The starting design is an antibody Fv set against an HNH domain-containing protein from Chryseobacterium artocarpi. Its structures and all outcomes below are computed, so they are plausible estimates rather than measurements.

Target: MDSPEWKAKRQLVFERDENLCQECKSAPAFHVHHLTYANIFNEKLEDLLSVCAECHSKIHHQELMDKINSLKERK

Starting design: VH: EVQLQESGPSLVKPSQTLSLTCSVTGVSITSYAGNWIRKFPGNKFEYMGYILNPVNIKYNPSLKSRISFTRDTSKNQFYLKLNSVTTEDTATYYCAIFSNGIWGAGTTVTVSS VL: DVVMTQSPVSLPVSLGDQASISCRSSQSLVGGYGRNFLHWFLQKPGQSPKLLIYKASNRESGVPDRFSGSGSGTDFTFKISRVEAEDLGVYFCFQLYALPYTFGGGTKLEIK

Predicted complex (target, then binder):
């Protein structure tokens, strides 16, 4: 269960982004995504981005593929 | 298979209100922001704004005193109204969904007395 | 408003030539994930605009690989490696980084 502090921060990000996905500029926002994990315990709003469900899935898929490719290169 | 089609009058008199409809098939309008764009004679485009839902609407500031957007989710349509038109509002009007790169065919509106 | 400056205004070519179109923005179009919010589309006479390149360098599905886009920040280039007759029309760049979204002035690609 997300903390009350995280839920409040998510809402501020949605309000900043006017509930529009900032990756595609074309769909309603459903997720808040981290641009960086550098401040994971004290997230700044500028580190956070509203994204729609489709863009959220695409970003996570690309992050997974990048991690897999990095592991293959080490071997 | 996603299609957008503009409809409305082709001729409007100065000082009247232009009303246009975008009819959408293949996808729900609740899934995407609906955009309005117009193209003036001479290949000049102007972005007019979008409606995401009734509380998330953005207008081009150049038009904000004259323009409004609404939608009807049961008909899968979104609408443009442009008040107090002049001959400078003569253009081809398009609706569009940018995520899929899909534009309607366009409807030409002439403002003339 | 973000000003989009597109050149040339008219680009006469022979079939089989390479075509190159420039688009410059008055401010950076780089978004939060390092992507450029710049699209290229083509409008042929009597037709709706057709998206060719999204986010500066990505070909839309079904667009031939002779079309490409490059650039970042404020300077963008669209290229056709071998012009075919079906490529004729007016090309536009379009920024969706900042409202109001704005268009370049267009480049008419035409046969010499």

Numbering is sequential along each chain. Binder residues are marked heavy or light, and all others are the target's.

Both chains meet a target loop running from Glu18 to Pro28. Heavy Lys58 pairs with Glu18, light Arg35 and light Lys55 pair with Glu23, and backbone hydrogen bonds hold Lys25 and Ser26.

## Design 1

Heavy Leu52 rests on Leu20 and Pro28, and heavy Ile97 grazes Ser26. Is heavy Leu52 to Phe with heavy Ile97 to Leu favourable for binding?

Result: No, it is predicted to be very unfavourable. No reliable pose emerges, so contacts cannot explain why.

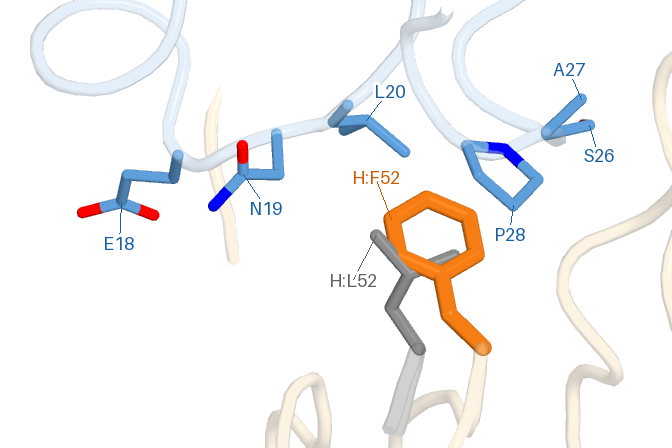
Heavy Leu52 to Phe, with the old side chain gray, the new one orange and target residues, including Leu20 and Pro28, blue. Only one of the repeated predictions is pictured each time, with dashes for its possible hydrogen bonds; the text goes by what most predictions agree on, which may be fewer bonds.

## Design 2

Heavy Ala33 bonds to Ser26 backbone to backbone, heavy Ile97 grazes Ser26, and light Tyr101 brushes Leu20 and Lys25. Are heavy Ala33 to Pro, heavy Ile97 to Lys and light Tyr101 to His together positive, negative or null for affinity?

Result: Strongly negative, by prediction, with no dependable pose. Proline lacks a backbone NH and may disrupt the Ser26 bond.

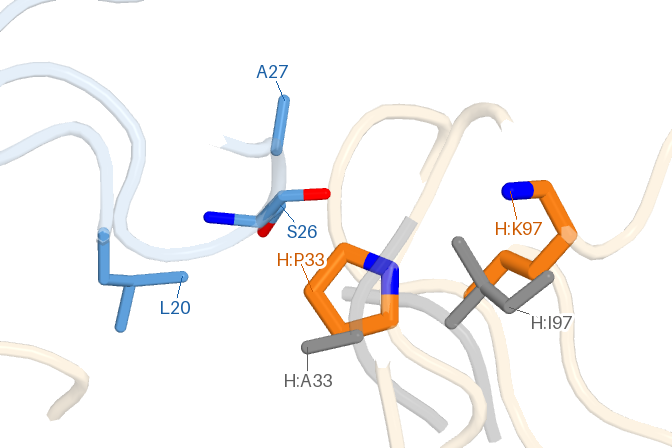
Heavy Ala33 to Pro and heavy Ile97 to Lys, near Leu20, Ser26 and Ala27.

## Design 3

Light Gly32 grazes Leu35, and light Phe37 lies against Glu23 and Lys25. Would light Gly32 to Leu with light Phe37 to Tyr make a poorer binder?

Result: No, it is predicted to be about as good, and is not kept. The tyrosine stays on Lys25 and bonds to the Gln22 backbone, while the leucine only grazes Leu35.

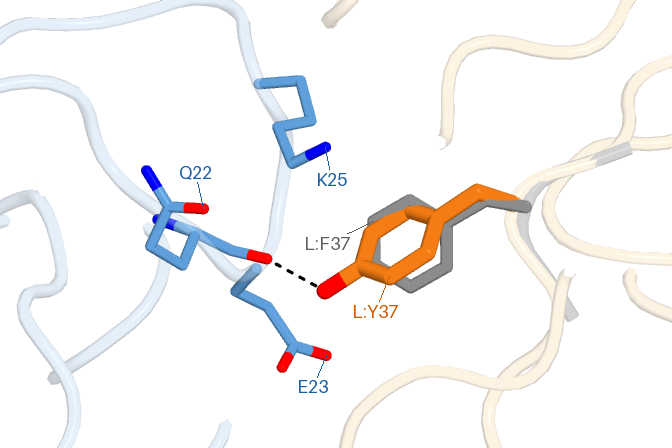
Light Phe37 to Tyr, near Gln22, Glu23 and Lys25.

## Design 4

Light Tyr33 nestles against His33, Leu35, Leu49 and Ile59, and light Arg35 pairs with Glu23. With light Tyr33 to Gln and light Arg35 to Trp, is the complex more or less stable?

Result: Less stable, as modelled. The glutamine bonds to Glu23 and His33, which probably cannot repay the lost leucine contacts and salt bridge.

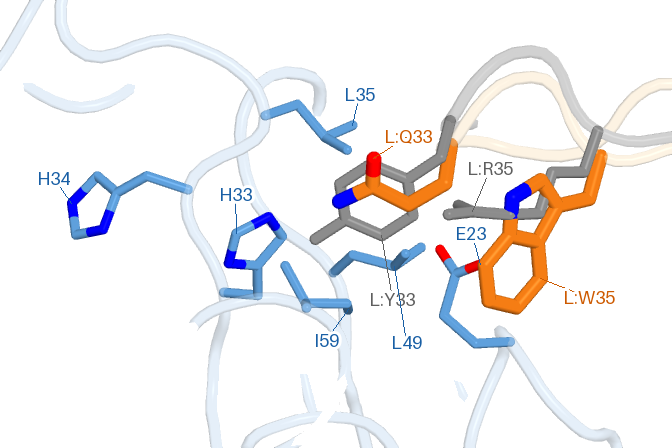
Light Tyr33 to Gln and light Arg35 to Trp, near Glu23, His33 and Leu35.

## Design 5

Heavy Ser31 skims Ser26 through Pro28, while heavy Ser99 and light Tyr97 make backbone bonds to Ser26 and Lys25 respectively. Following heavy Ser31 to Leu, heavy Ser99 to Lys and light Tyr97 to Gly, how does binding compare with the running best, still the starting design?

Result: It is predicted to bind better and becomes the running best. Heavy Lys99 keeps the Ser26 bond, reaches Cys24 and forms a salt bridge with Glu54. That added reach may help, though no edit is isolated.

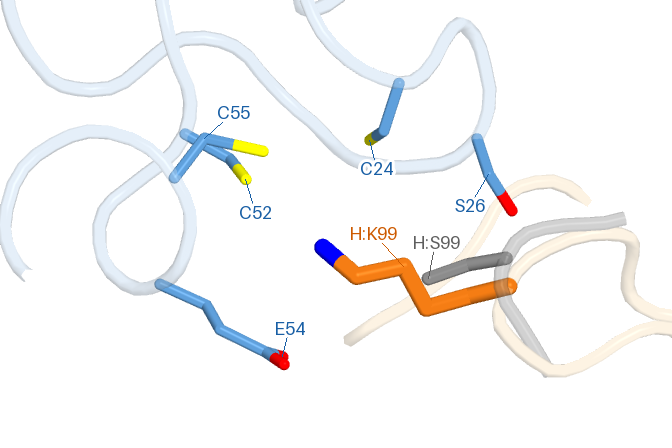
Heavy Ser99 to Lys, near Cys24, Ser26 and Glu54.

## Design 6

Light Gly32 has no steady contact, and light Tyr101 brushes Leu20 and Lys25. Is light Gly32 to Trp with light Tyr101 to Gln favourable?

Result: Yes, it is predicted to be favourable, and both edits carry forward. The tryptophan lies against Arg16 and Glu46, plausibly burying fresh surface, while the glutamine makes no lasting contact. The gain comes despite heavy Lys99 losing its salt bridge and Ser26 bond.

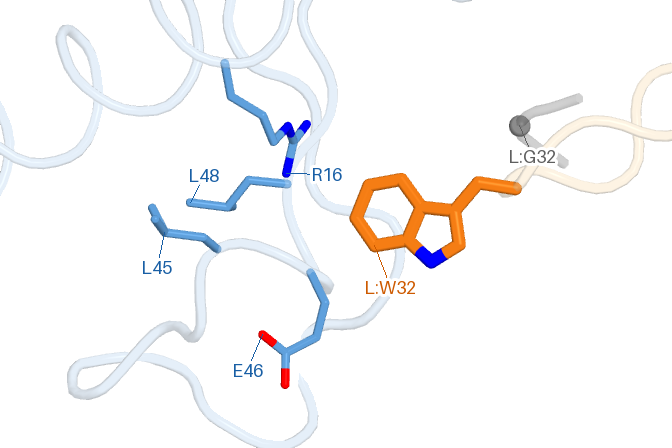
Light Gly32 to Trp near Arg16 and Glu46, with the old binder laid onto the new pose.

## Design 7

Heavy Leu52 rests on Asn19, Leu20 and Pro28, and light Gly97 grazes Lys25. How does heavy Leu52 to Arg with light Gly97 to Ala rate for affinity?

Result: Strongly negative, as computed, with no trustworthy pose. A charged arginine may suit the largely nonpolar Leu20 and Pro28 patch poorly.

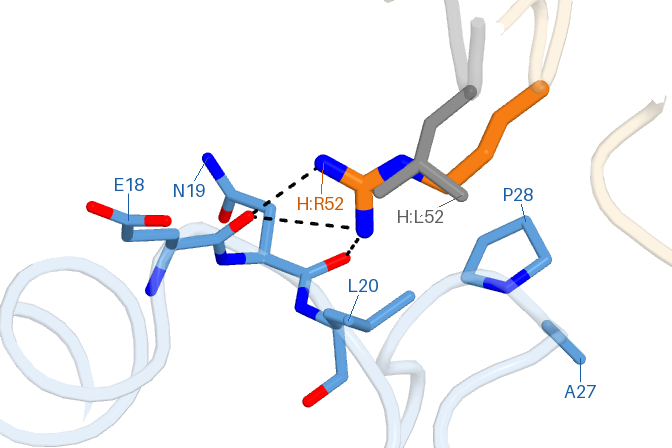
Heavy Leu52 to Arg, near Asn19, Leu20 and Pro28.

## Design 8

Heavy Leu31 and heavy Tyr32 skim Ala27 and Pro28, the latter also Ser26 and Glu54, and light Gly97 grazes Lys25. Would heavy Leu31 to Thr, heavy Tyr32 to Ser and light Gly97 to Ala make a poorer binder?

Result: Yes, a poorer one is predicted. These faint contacts change little, and heavy Lys99 even regains its salt bridge, so the cause is unclear.

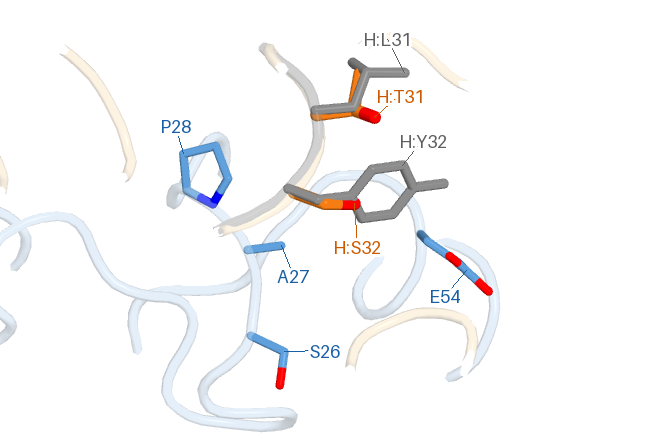
Heavy Tyr32 to Ser and heavy Leu31 to Thr, near Ala27, Pro28 and Glu54.

## Design 9

Heavy Lys58 pairs with Glu18, heavy Lys99 lies along Cys24 and Glu54, and light Arg35 pairs with Glu23. Do heavy Lys58 to Asn, heavy Lys99 to Phe and light Arg35 to Asn leave the complex more or less stable?

Result: Less stable, by prediction. The phenylalanine keeps the packing and light Asn35 hydrogen-bonds to Glu23, so the lost salt bridges are the likelier cause.

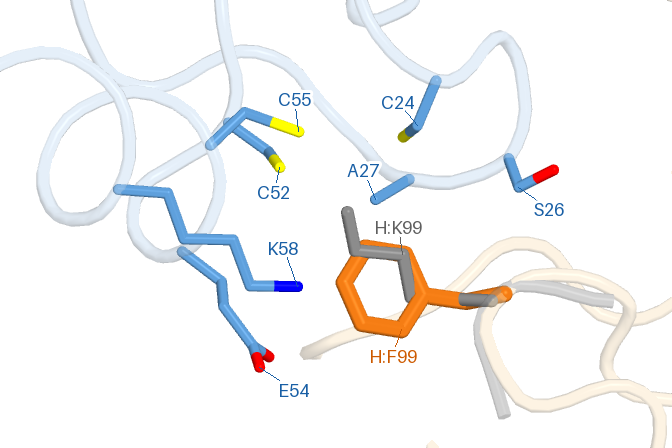
Heavy Lys99 to Phe, near Cys24, Ser26 and Glu54.

## Design 10

Heavy Lys99 touches Cys24 and Glu54, close to the like-charged target Lys58, and light Leu96 rests on Lys25. After heavy Lys99 to Tyr and light Leu96 to Tyr, how does binding compare with the running best?

Result: It is predicted to be far worse, with no credible pose. The rings might crowd the target loop.

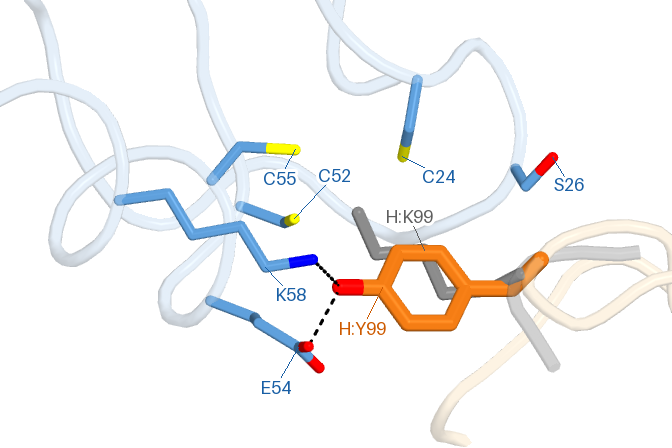
Heavy Lys99 to Tyr, near Cys24, Glu54 and target Lys58.

## Design 11

Heavy Phe98 grazes Ser26, and light Arg35 pairs with Glu23. Is heavy Phe98 to Trp with light Arg35 to Met favourable?

Result: No, it is modelled as unfavourable. Methionine still touches Glu23 but cannot pair with its charge, a likely cost. Heavy Ala33 also loses its packing against Ser26.

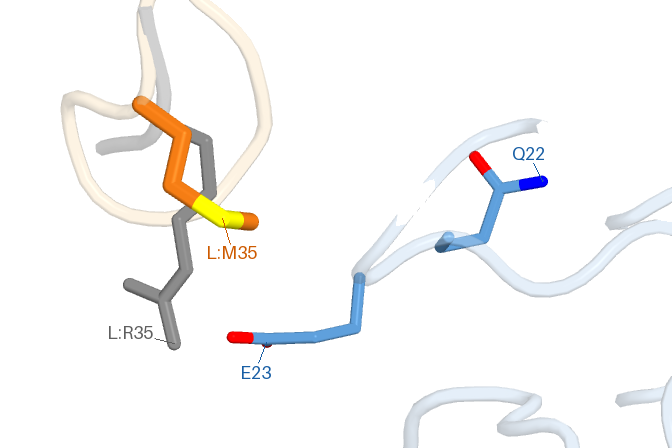
Light Arg35 to Met, near Gln22 and Glu23.

## Design 12

Heavy Lys99 lies along Cys24 and Glu54, and light Phe37 covers Glu23, Cys24 and Lys25. Is heavy Lys99 to Thr with light Phe37 to Ser positive, negative or null for affinity?

Result: It is expected to be strongly negative, and no convincing pose forms. Shrinking both side chains probably removes support around Cys24.

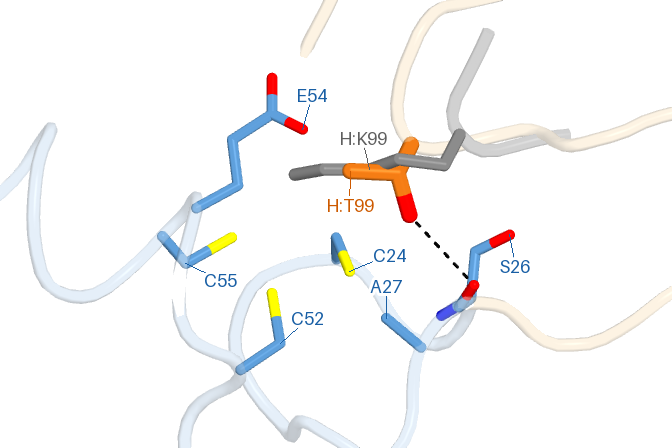
Heavy Lys99 to Thr, near Cys24, Ser26 and Glu54.

## Design 13

Heavy Ala33 holds Ser26, heavy Lys99 touches Cys24 and Glu54, and light Tyr33 rests on Leu35 and Leu49. Would heavy Ala33 to Val, heavy Lys99 to Asn and light Tyr33 to Arg make a poorer binder?

Result: Yes, a poorer one, as computed. The valine keeps its hold, the asparagine bonds to Ser26 and the arginine pairs with Glu23. However, packing against Leu20 and Cys24 is lost, which may outweigh these gains.

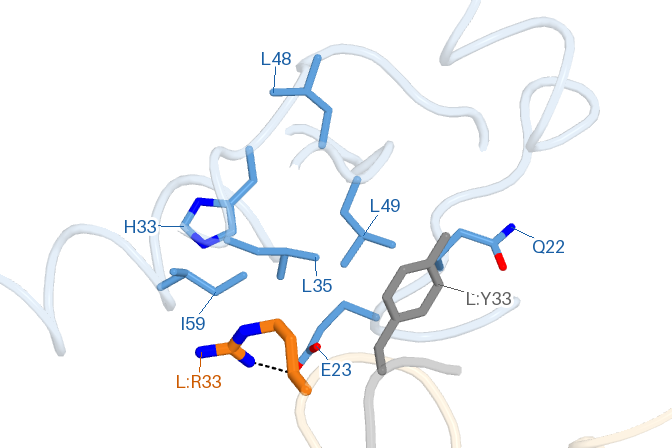
Light Tyr33 to Arg, near Glu23, Leu35 and Leu49.

## Design 14

Neither heavy Gly34 nor light Gly31 touches the target steadily. With heavy Gly34 to Leu and light Gly31 to Glu, is the complex more or less stable?

Result: More stable, by prediction, and this becomes the running best. Light Glu31 forms a salt bridge with Lys25, and light Tyr33 now bonds to Gln22. The charge pairing probably helps, though the leucine, still without steady contact, could act indirectly.

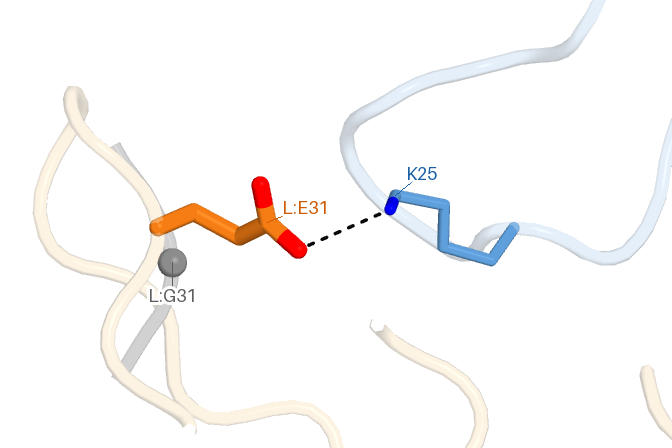
Light Gly31 to Glu, near Lys25.

## Design 15

Light Tyr33 bonds to Gln22 and touches Leu49, and light Phe37 covers Glu23 through Lys25. Following light Tyr33 to Phe and light Phe37 to Ala, how does binding compare with the running best?

Result: It is predicted to be far worse. Light Phe33 shifts to Glu23, His33, Leu35 and Ile59, giving up the Gln22 bonds, and light Ala37 falls short of the target. Design 12 likewise suggests that the ring at light 37 matters.

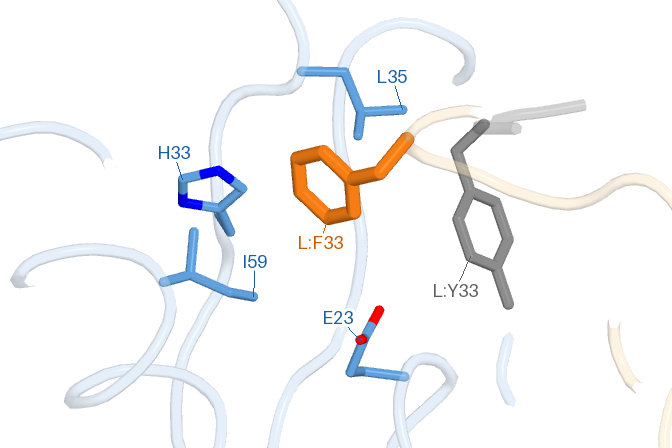
Light Tyr33 to Phe near Glu23, His33, Leu35 and Ile59, with the old binder laid onto the new pose.

## Design 16

Heavy Thr30 grazes Pro28, heavy Tyr32 skims Ser26 through Pro28 and Glu54, and light Trp32 spans Arg16, Leu35, Glu46 and Leu49. Are heavy Thr30 to Ile, heavy Tyr32 to His and light Trp32 to Tyr favourable together?

Result: No, they are predicted to be unfavourable. Light Tyr32 keeps only Glu46, and the neighbouring Lys25 salt bridge and Gln22 bonds disappear. The smaller ring may seat this light-chain loop less well.

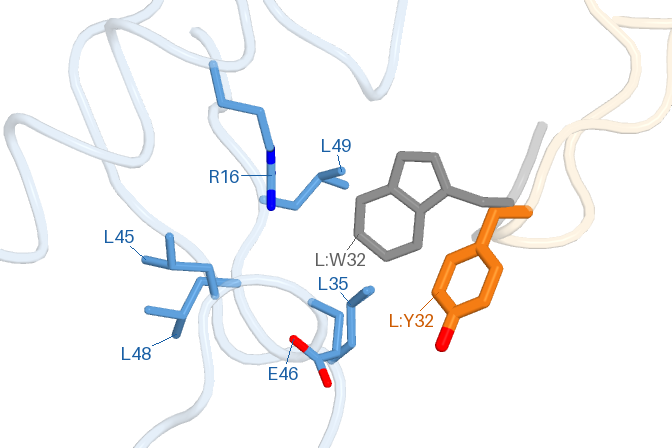
Light Trp32 to Tyr, near Arg16, Leu35, Glu46 and Leu49.

## What the target wants

Design 14 is the overall best, predicted to bind far better than the start, with moderate confidence in its modelled interface. It carries heavy Leu31, heavy Leu34, heavy Lys99, light Glu31, light Trp32, light Gly97 and light Gln101.

Final design: VH: EVQLQESGPSLVKPSQTLSLTCSVTGVSITLYALNWIRKFPGNKFEYMGYILNPVNIKYNPSLKSRISFTRDTSKNQFYLKLNSVTTEDTATYYCAIFKNGIWGAGTTVTVSS VL: DVVMTQSPVSLPVSLGDQASISCRSSQSLVEWYGRNFLHWFLQKPGQSPKLLIYKASNRESGVPDRFSGSGSGTDFTFKISRVEAEDLGVYFCFQLGALPQTFGGGTKLEIK

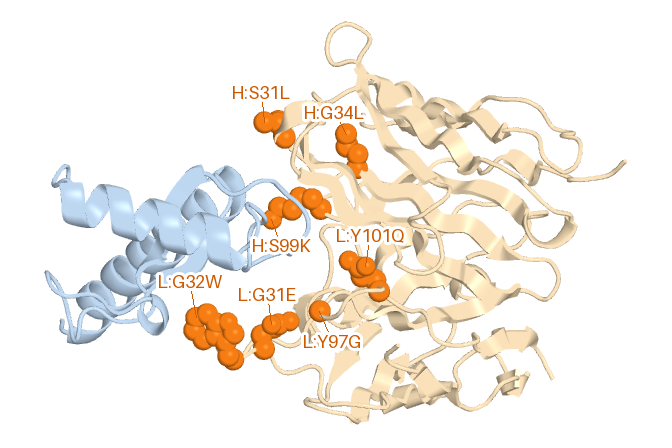
The final complex, with the target pale blue, the binder pale orange and side chains that differ from the start as orange spheres.

Because edits always come in groups, each position's role is inferred. The predictions favour matching the target loop's charges: heavy Lys58 for Glu18, light Arg35 and light Lys55 for Glu23, and light Glu31 for Lys25. They also favour an aromatic ring at light 37, tryptophan at light 32, tyrosine at light 33 and lysine at heavy 99, with leucines at heavy 52 and light 96 and a small heavy Ala33 against Ser26.

They disfavour removing the charge at light 35, shrinking light 37, enlarging heavy 52 or light 96, placing proline at heavy 33, and trading established packing for new polar bonds.